# Nanobody design against a Streptomyces RidA family protein

Target sequence: MTQKITRINPEHLHKTPGYHHITVVEAGRTAHLAGQCPLDRNGDLVGAGSLEKQIDQVVANAVTALAAVGAGPHHVVRSVIYVVSDQRELLAAAWRRLTESELGPAFTTASTLLGVAQLGFPGQLVEVDLTAALPD

Starting nanobody: QVQLQESGGGLVQSGGSLRLSCAASRNDDAFISMGWYRQAPGNQRELVASIFFAALTEYVDSVKGRFTISRDIAENTVYLQMNSLNPEDTAVYYCKGRRYDDVKLIDYWGKGTQVTVSS

Folding the sequences together gives this model.
């Protein structure tokens, strides 16, 4: 039995570009994913110098991690997106590529998009942190 | 029922300007992106400009520097300021809005507004 997920945008809060201000989840099992990084199976960076290629690898990794617990992008109830950039254009480009990817349904619930100075792996430009409400 | 309504089209002389508007209901959720496409007779519909969120813009080369896309997210409206118009800009201009409906990413289209640029 799938947990009920309710997306809420109160009238008096600003309109959002795909995500919702509030996501309410009924009690049940929750998967907390570690931040997904643009590394391959061997731990090597994929797409050095390319935000787009790194996003594509993060998407593939996130889908793989969700599948390992029987979940998909539509089970994601919270996301945080980190982009190494001080330029809003790159943040918007990341949001566009993520929302138009296979992982796109994940970004219809509560979400945060951040520009950061650095991420943990050398050359890393993007990281995506997900929480999913698991099906029974 | 999502409906996009274009306005601001018409007849203008070469070198002139027009401002197109496209609105959805203020009660509707905002779109992830909005854009303008155009179709001249005998041609396929082509992208003119798009705006993702309120910041990331894209333009077809033939309009760069002449057209500006913007949006008012609170009013659920997108605009296209068209300057230095020439006859090759003559087309029906369509508004597009993209958003998730449940878990599916859906494109919504307006009915179009005619822009005619005379010599």
């Amino acid at each position: 039995m799938t947990q009920k997920i309710t997306r809420i945008n109160p009238e008096h809060l600003h309109k959002t570009p795909g995500y919702h201000h509030i996501t309410v989840v009924e009690a049940g099992r929750t998967a907390h994913l570690a931040g997904q990084c643009p590394l391959d199976r061997n731990g090597d960076l994929v797409g050095a110098g390319s935000l787009e290629k790194q996003i594509d690898q993060v998407v593939a990794n996130a889908v793989t991690a969700l599948a390992a617990v029987g979940a998909g992008p539509h089970h994601v109830v919270r996301s945080v997106i980190y982009v190494v950039s001080d330029q809003r254009e790159l943040l918007a480009a990341a949001w566009r590529r993520l929302t138009e990817s296979e992982l796109g349904p994940a970004f219809t619930t509560a979400s945060t998009l951040l520009g950061v100075a650095q991420l943990g792996f050398p050359g890393q430009l993007v990281e995506v942190d997900l929480t999913a409400a698991l099906p029974d | 029922q999502v409906q996009l309504q274009e306005s601001g089209g018409g007849l203008v002389q070469s070198g002139g300007s027009l401002r197109l508007s496209c609105a959805a209901s203020r009660n509707d959720d905002a779109f992830i992106s909005m854009g303008w496409y155009r179709q001249a007779p005998g041609n396929q519909r082509e992208l003119v400009a798009s705006i993702f969120f309120a910041a990331l813009t894209e333009y077809v080369d033939s309009v760069k520097g002449r057209f500006t896309i913007s949006r008012d997210i609170a009013e659920n409206t997108v605009y296209l300021q068209m300057n230095s118009l020439n006859p090759e800009d003559t087309a029906v201009y369509y508004c597009k809005g993209r958003r998730y409906d449940d878990v599916k990413l859906i494109d919504y289209w307006g009915k179009g507004t005619q822009v005619t640029v005379s010599s």

The site on this RidA family protein combines a loop from Lys15 to Gly18, a mostly helical stretch from Arg88 to Thr108, and nearby Arg7 and His74. Both chains are numbered sequentially, without an antibody numbering scheme. All structures and binding effects below came from computation rather than experiment.

## Candidate 1: Ser50Lys, Phe52Tyr, Val103Trp

Predicted binding was essentially unchanged, so the starting design stayed. In CDR2, Tyr52 kept the phenylalanine's contact with target Arg96 but traded target Trp95 for Glu100. Position 50 had no steady contact either way. In CDR3, Trp103 added target Arg7 to the valine's partners, His74 and Pro105, with no net benefit.

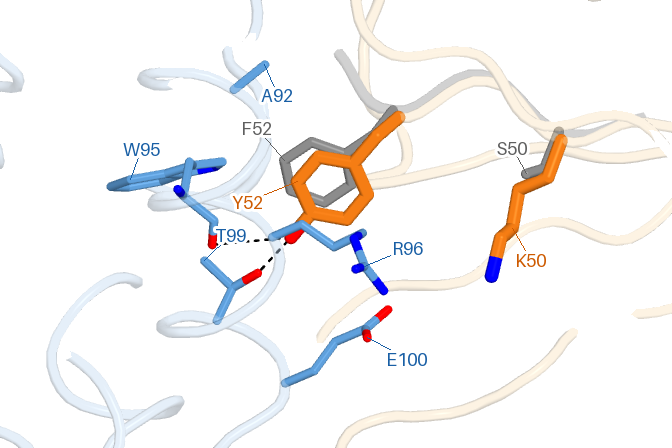
Phe52Tyr and Ser50Lys near target Trp95, Arg96 and Glu100, with old side chains gray, new ones orange and target residues blue. Dashes in these pictures mark polar contacts in a single prediction; the text counts only contacts that most of the models share.

## Candidate 2: Arg98Leu, Tyr100Leu

The predicted effect was strongly negative, and no reliable binding pose emerged. In CDR3, Arg98 had formed a salt bridge with target Glu100. Tyr100 had hydrogen-bonded to the backbone of target Thr99 while lying against Gly104, Pro105 and Thr108. A leucine side chain offers neither charge nor hydrogen bonding, so either loss could have mattered.

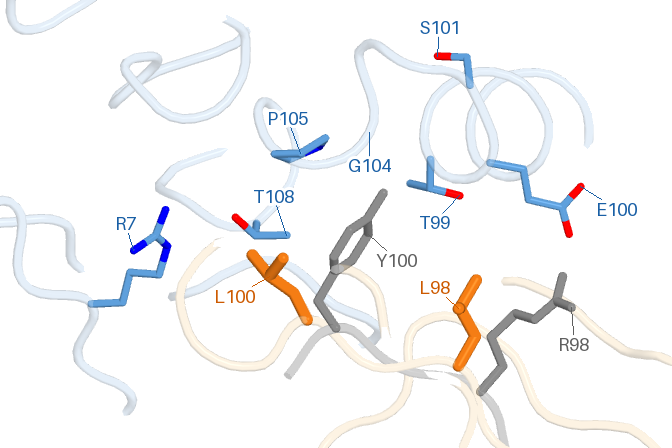
Tyr100Leu and Arg98Leu beside target Thr99, Glu100, Pro105 and Thr108.

## Candidate 3: Ile32Leu, Ala55Val

Predicted binding was stronger, and this became the best design so far. Leu32 in CDR1 touched target Gly18 and Thr99, where isoleucine had touched Pro17 and Gly18. Val55 in CDR2 reached target Glu89 and Ala92, which alanine had not, and the binder's Leu56 also picked up Glu89. Better nonpolar coverage of the helix is a plausible explanation, though neither change was tested alone.

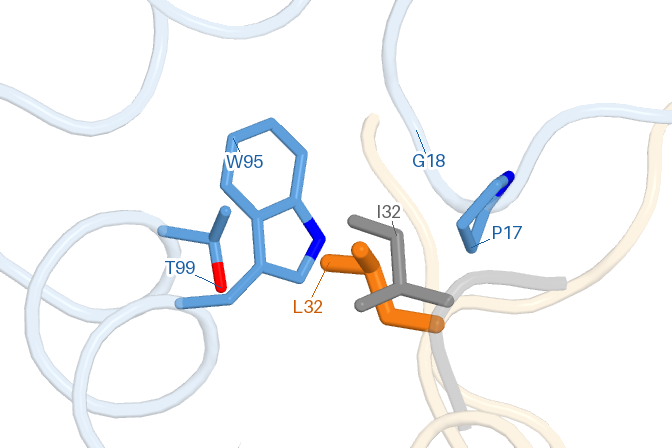
Ile32Leu among target Pro17, Gly18, Trp95 and Thr99.

## Candidate 4: Asp29Gln, Phe53Trp, Lys104Glu

These changes had a positive predicted effect and were carried forward. The larger ring of Trp53 in CDR2 covered target Lys15, Thr16 and Pro17, where phenylalanine had met only Pro17. In CDR1, Asp29 had grazed target Asn9 and His20, whereas Gln29 hydrogen-bonded to Thr16 and His20. Position 104 made no steady contact before or after. A closer fit to the target loop may have outweighed the loss of a salt bridge between binder Glu58 and target Arg96.

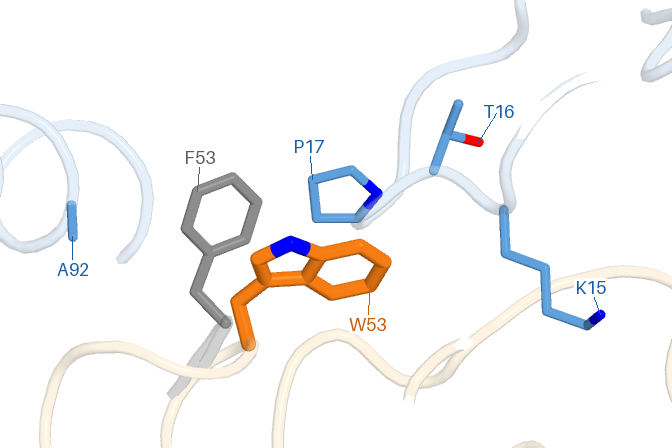
Phe53Trp beside target Lys15, Thr16 and Pro17.

## Candidate 5: Asn27Leu, Phe52Met

Predicted binding was much weaker than for the best design so far. Leu27 in CDR1 only brushed target Lys15, against which asparagine had rested. Met52 kept target Trp95 and Arg96, though a flexible chain may fit them less well than a flat ring. Binder Leu32 and Trp53 gained contact with the helix, while Ala30, Trp53 and Val55 lost target Lys15, Thr16 and Ala92, respectively.

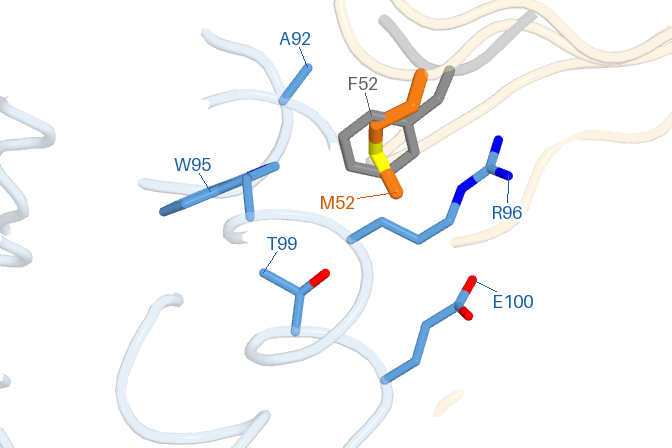
Phe52Met next to target Trp95 and Arg96.

## Candidate 6: Ala54Thr, Thr57Ile, Val103Leu

The predicted effect was positive, making this the best design so far. The contacts do not readily explain why. Positions 54 and 57 in CDR2 never engaged the target steadily, and Leu103 only skimmed target Arg7, His74, Pro105 and Thr108, where valine had sat against His74 and Pro105. Elsewhere, binder Leu56 gained target Arg96 and framework Ile73 gained Lys15, while binder Asp102 lost a salt bridge to Arg7.

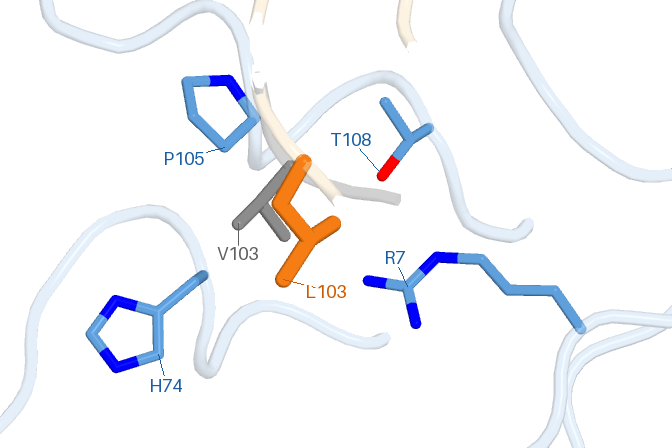
Val103Leu near target Arg7, His74, Pro105 and Thr108.

## Candidate 7: Asn27Arg, Val55His, Arg98Asp

This set had a large negative predicted effect. Asp98 put a negative charge beside target Glu100, probably replacing attraction with repulsion. His55 gave up the valine's contacts with target Glu89 and Ala92. Arg27 kept a backbone hydrogen bond to target Lys15 but lost the asparagine's side-chain bond, and binder Ala30 also lost Lys15.

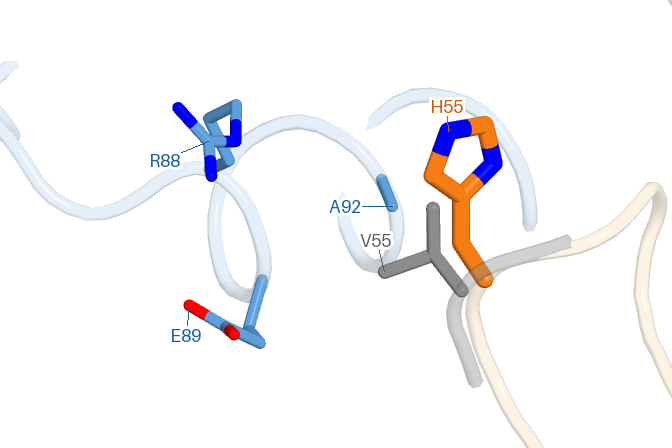
Val55His near target Arg88, Glu89 and Ala92.

## Candidate 8: Gln29Gly, Glu104Lys

Predicted binding hardly moved, and the changes were not kept. Neither position had a steady target contact before or after, since Gln29's earlier hydrogen bonds had not persisted in the best design so far. Binder Leu32 lost target Gly18 with little apparent cost. This hints that Trp53 was the useful part of candidate 4, without proving it.

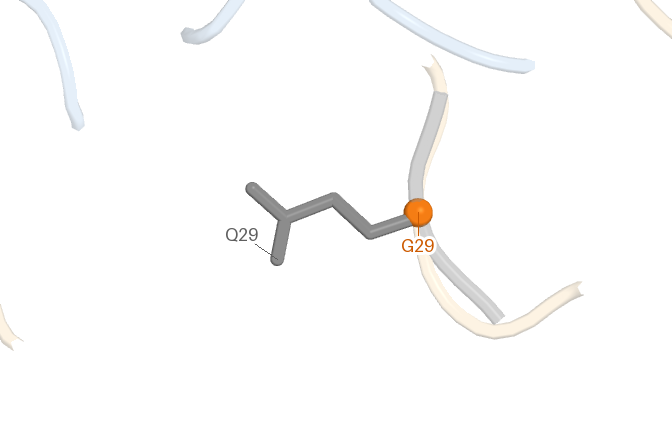
Gln29Gly, with no target residue close enough to be drawn.

## Candidate 9: Phe52Trp, Leu56Trp, Glu58Thr

The result was far weaker predicted binding. Trp52 touched target Arg96 and Glu100 rather than Trp95 and Arg96. Trp56 kept only target Ala93, whereas leucine had also covered Glu89, Ala92 and Arg96. Position 58 had no steady contact either way. Binder Val55 lost target Glu89 and Leu32 lost Gly18, suggesting that the bulky rings disturbed the fit against the helix and beyond.

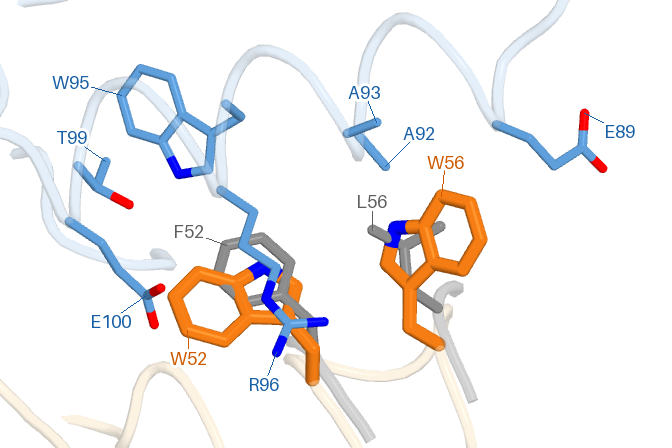
Phe52Trp and Leu56Trp along target Glu89, Ala93, Trp95 and Arg96.

## Candidate 10: Arg98Gln, Tyr100Glu, Leu103Gly

Predicted binding weakened sharply. Neutral Gln98 hardly reached target Glu100, so the salt bridge was gone. The glutamate at binder position 100 touched target His20 and Thr108 but lost the tyrosine's bond to Thr99 and its contacts with Gly104 and Pro105. Gly103 remained as peripheral as leucine. Binder Leu105 also shifted from target Glu100 to Thr99, consistent with a less well anchored CDR3.

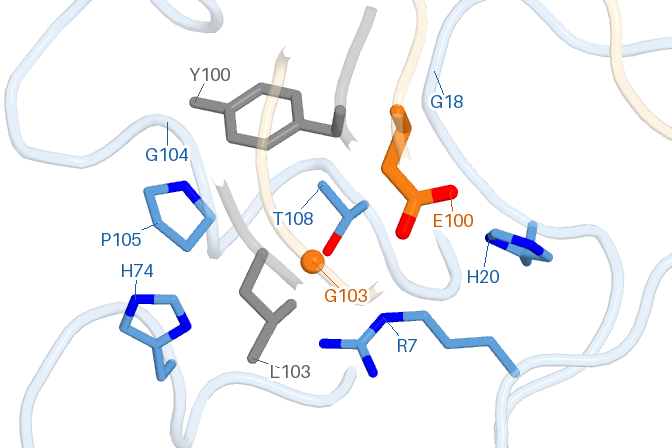
Tyr100Glu and Leu103Gly near target His20, His74, Pro105 and Thr108.

## Candidate 11: Leu32Arg, Phe52Leu

The predicted effect was severely negative, leaving no trustworthy model of the complex. Leu32 had lain against target Pro17 and Gly18, a spot that probably suits a long, charged side chain poorly. Leu52 also removed the ring facing target Trp95 and Arg96. The two effects cannot be separated.

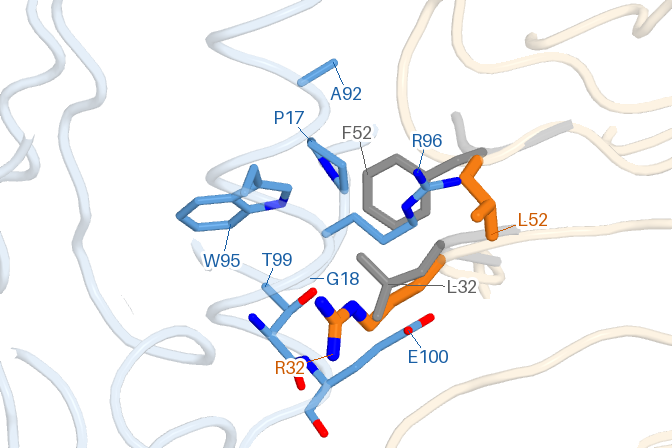
Leu32Arg and Phe52Leu, laid onto the earlier design's pose, near target Pro17, Gly18, Trp95 and Arg96.

## Candidate 12: Phe52Trp, Trp53Pro, Leu103Phe

Predicted binding was weaker. Trp52 again exchanged target Trp95 for Glu100, although tyrosine had done the same in candidate 1 without a net penalty. Pro53 kept target Pro17 but lost Lys15 and Thr16, a likely cost of removing the large ring. Phe103 settled against target Arg7 and His74. CDR1 also shifted, with binder Arg26 and Asp28 replacing Asn27 in backbone bonding to target Lys15.

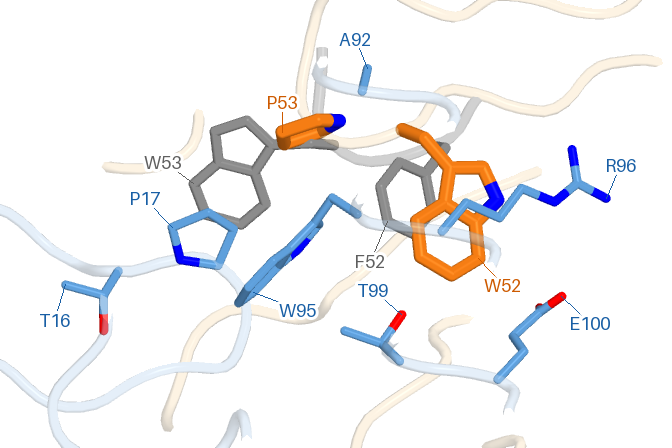
Phe52Trp and Trp53Pro near target Thr16, Pro17, Trp95 and Arg96.

## Candidate 13: Leu56Ile, Tyr100Val

This pair was strongly negative for predicted binding. Ile56 kept most of the leucine's contacts, losing only target Glu89. Val100 retained just target Thr108, giving up the hydrogen bond to Thr99 and the contacts with Gly104 and Pro105. With Arg98 untouched, losing the tyrosine's reach looks the likelier cause.

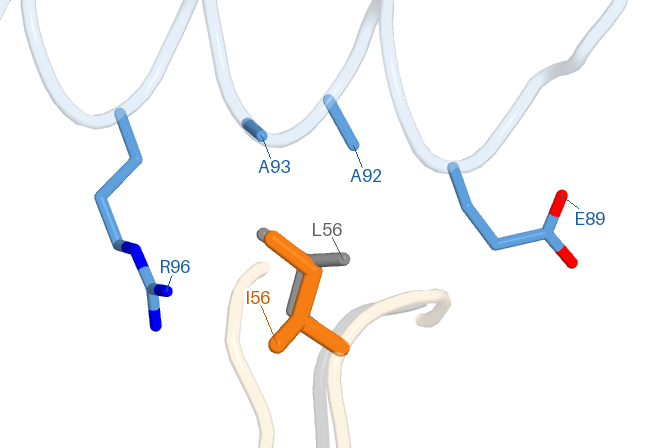
Leu56Ile against target Glu89, Ala92, Ala93 and Arg96.

## Candidate 14: Asn27Leu, Leu32Tyr, Leu105Gly

Predicted binding was much weaker, and the nanobody could not be placed with confidence. Leu27 could not reproduce the asparagine's side-chain hydrogen bond to target Lys15. Tyr32 may have been too bulky beside target Pro17 and Gly18, and Gly105 removed a CDR3 side chain that had rested on target Glu100.

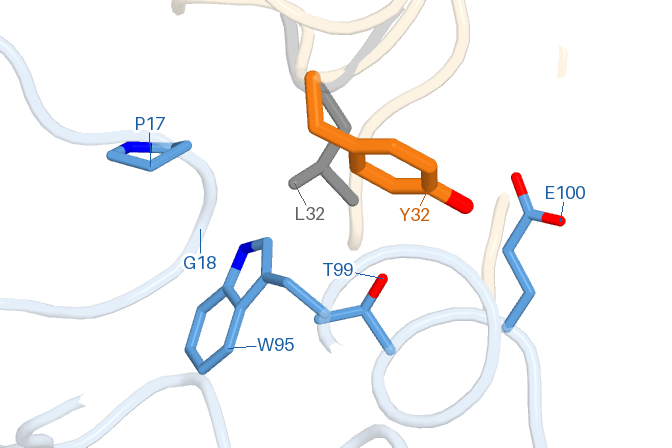
Leu32Tyr, laid onto the earlier design's pose, near target Pro17, Gly18 and Trp95.

## Candidate 15: Ala30Asp, Leu32Val, Tyr100Trp

The predicted effect was negative. Asp30 in CDR1 kept the alanine's contact with target Lys15 and added a salt bridge, but the shorter Val32 held only Pro17 and lost Gly18. Trp100 preserved the contacts with target Gly104, Pro105 and Thr108 and reached Gly18, yet lacked the hydrogen bond to Thr99. Ring bulk alone may therefore not replace tyrosine.

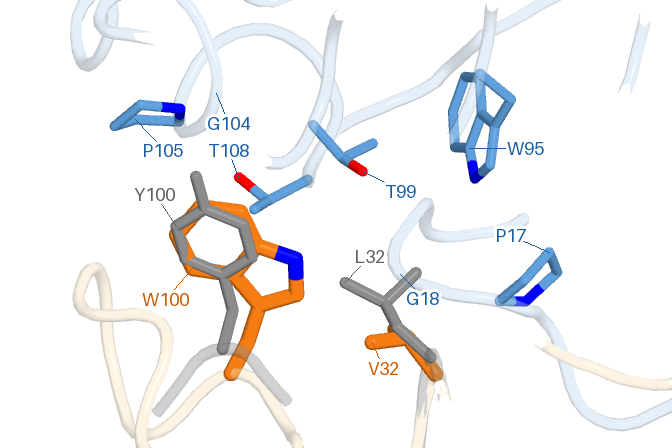
Tyr100Trp and Leu32Val near target Pro17, Gly18, Thr99 and Pro105.

## The final design

Candidate 6 was the best overall, with a confidently modelled interface and much stronger predicted binding than the start. It carried Asp29Gln, Ile32Leu, Phe53Trp, Ala54Thr, Ala55Val, Thr57Ile, Val103Leu and Lys104Glu.

Final sequence: QVQLQESGGGLVQSGGSLRLSCAASRNDQAFLSMGWYRQAPGNQRELVASIFWTVLIEYVDSVKGRFTISRDIAENTVYLQMNSLNPEDTAVYYCKGRRYDDLELIDYWGKGTQVTVSS

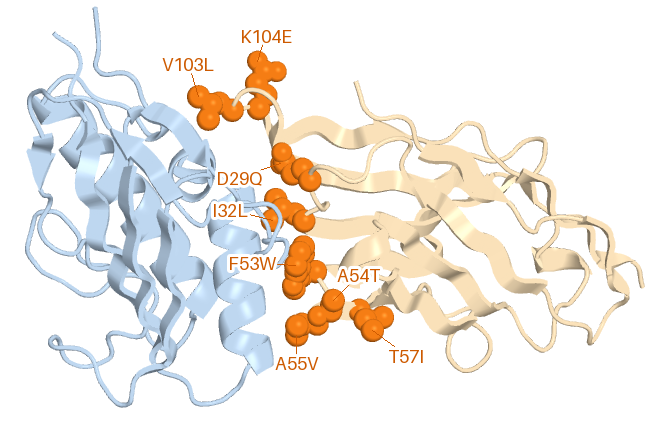
The final complex, with the target pale blue, the binder pale orange and side chains that differ from the start as orange spheres.

## What this target wants from a binder

In CDR3, the predictions favor Arg98 paired with target Glu100, supported by Leu105, and Tyr100 bonding to the target's Thr99 backbone while covering Gly104, Pro105 and Thr108. Along the target helix, they favor Phe52 against Trp95 and Arg96, with modest nonpolar side chains, Val55 and Leu56, around Glu89 to Ala93. At the target's Lys15 to Gly18 loop, they favor hydrogen bonding from Asn27, a broad ring from Trp53 and a medium aliphatic residue such as Leu32.

Designs fared worse in the predictions when they lost the charge at binder position 98, replaced Tyr100, put a charged or aromatic residue at 32, or put tryptophan at 52 or 56. Positions 29 and 104 appeared tolerant. Every candidate combined changes, so these single-position preferences remain inferences.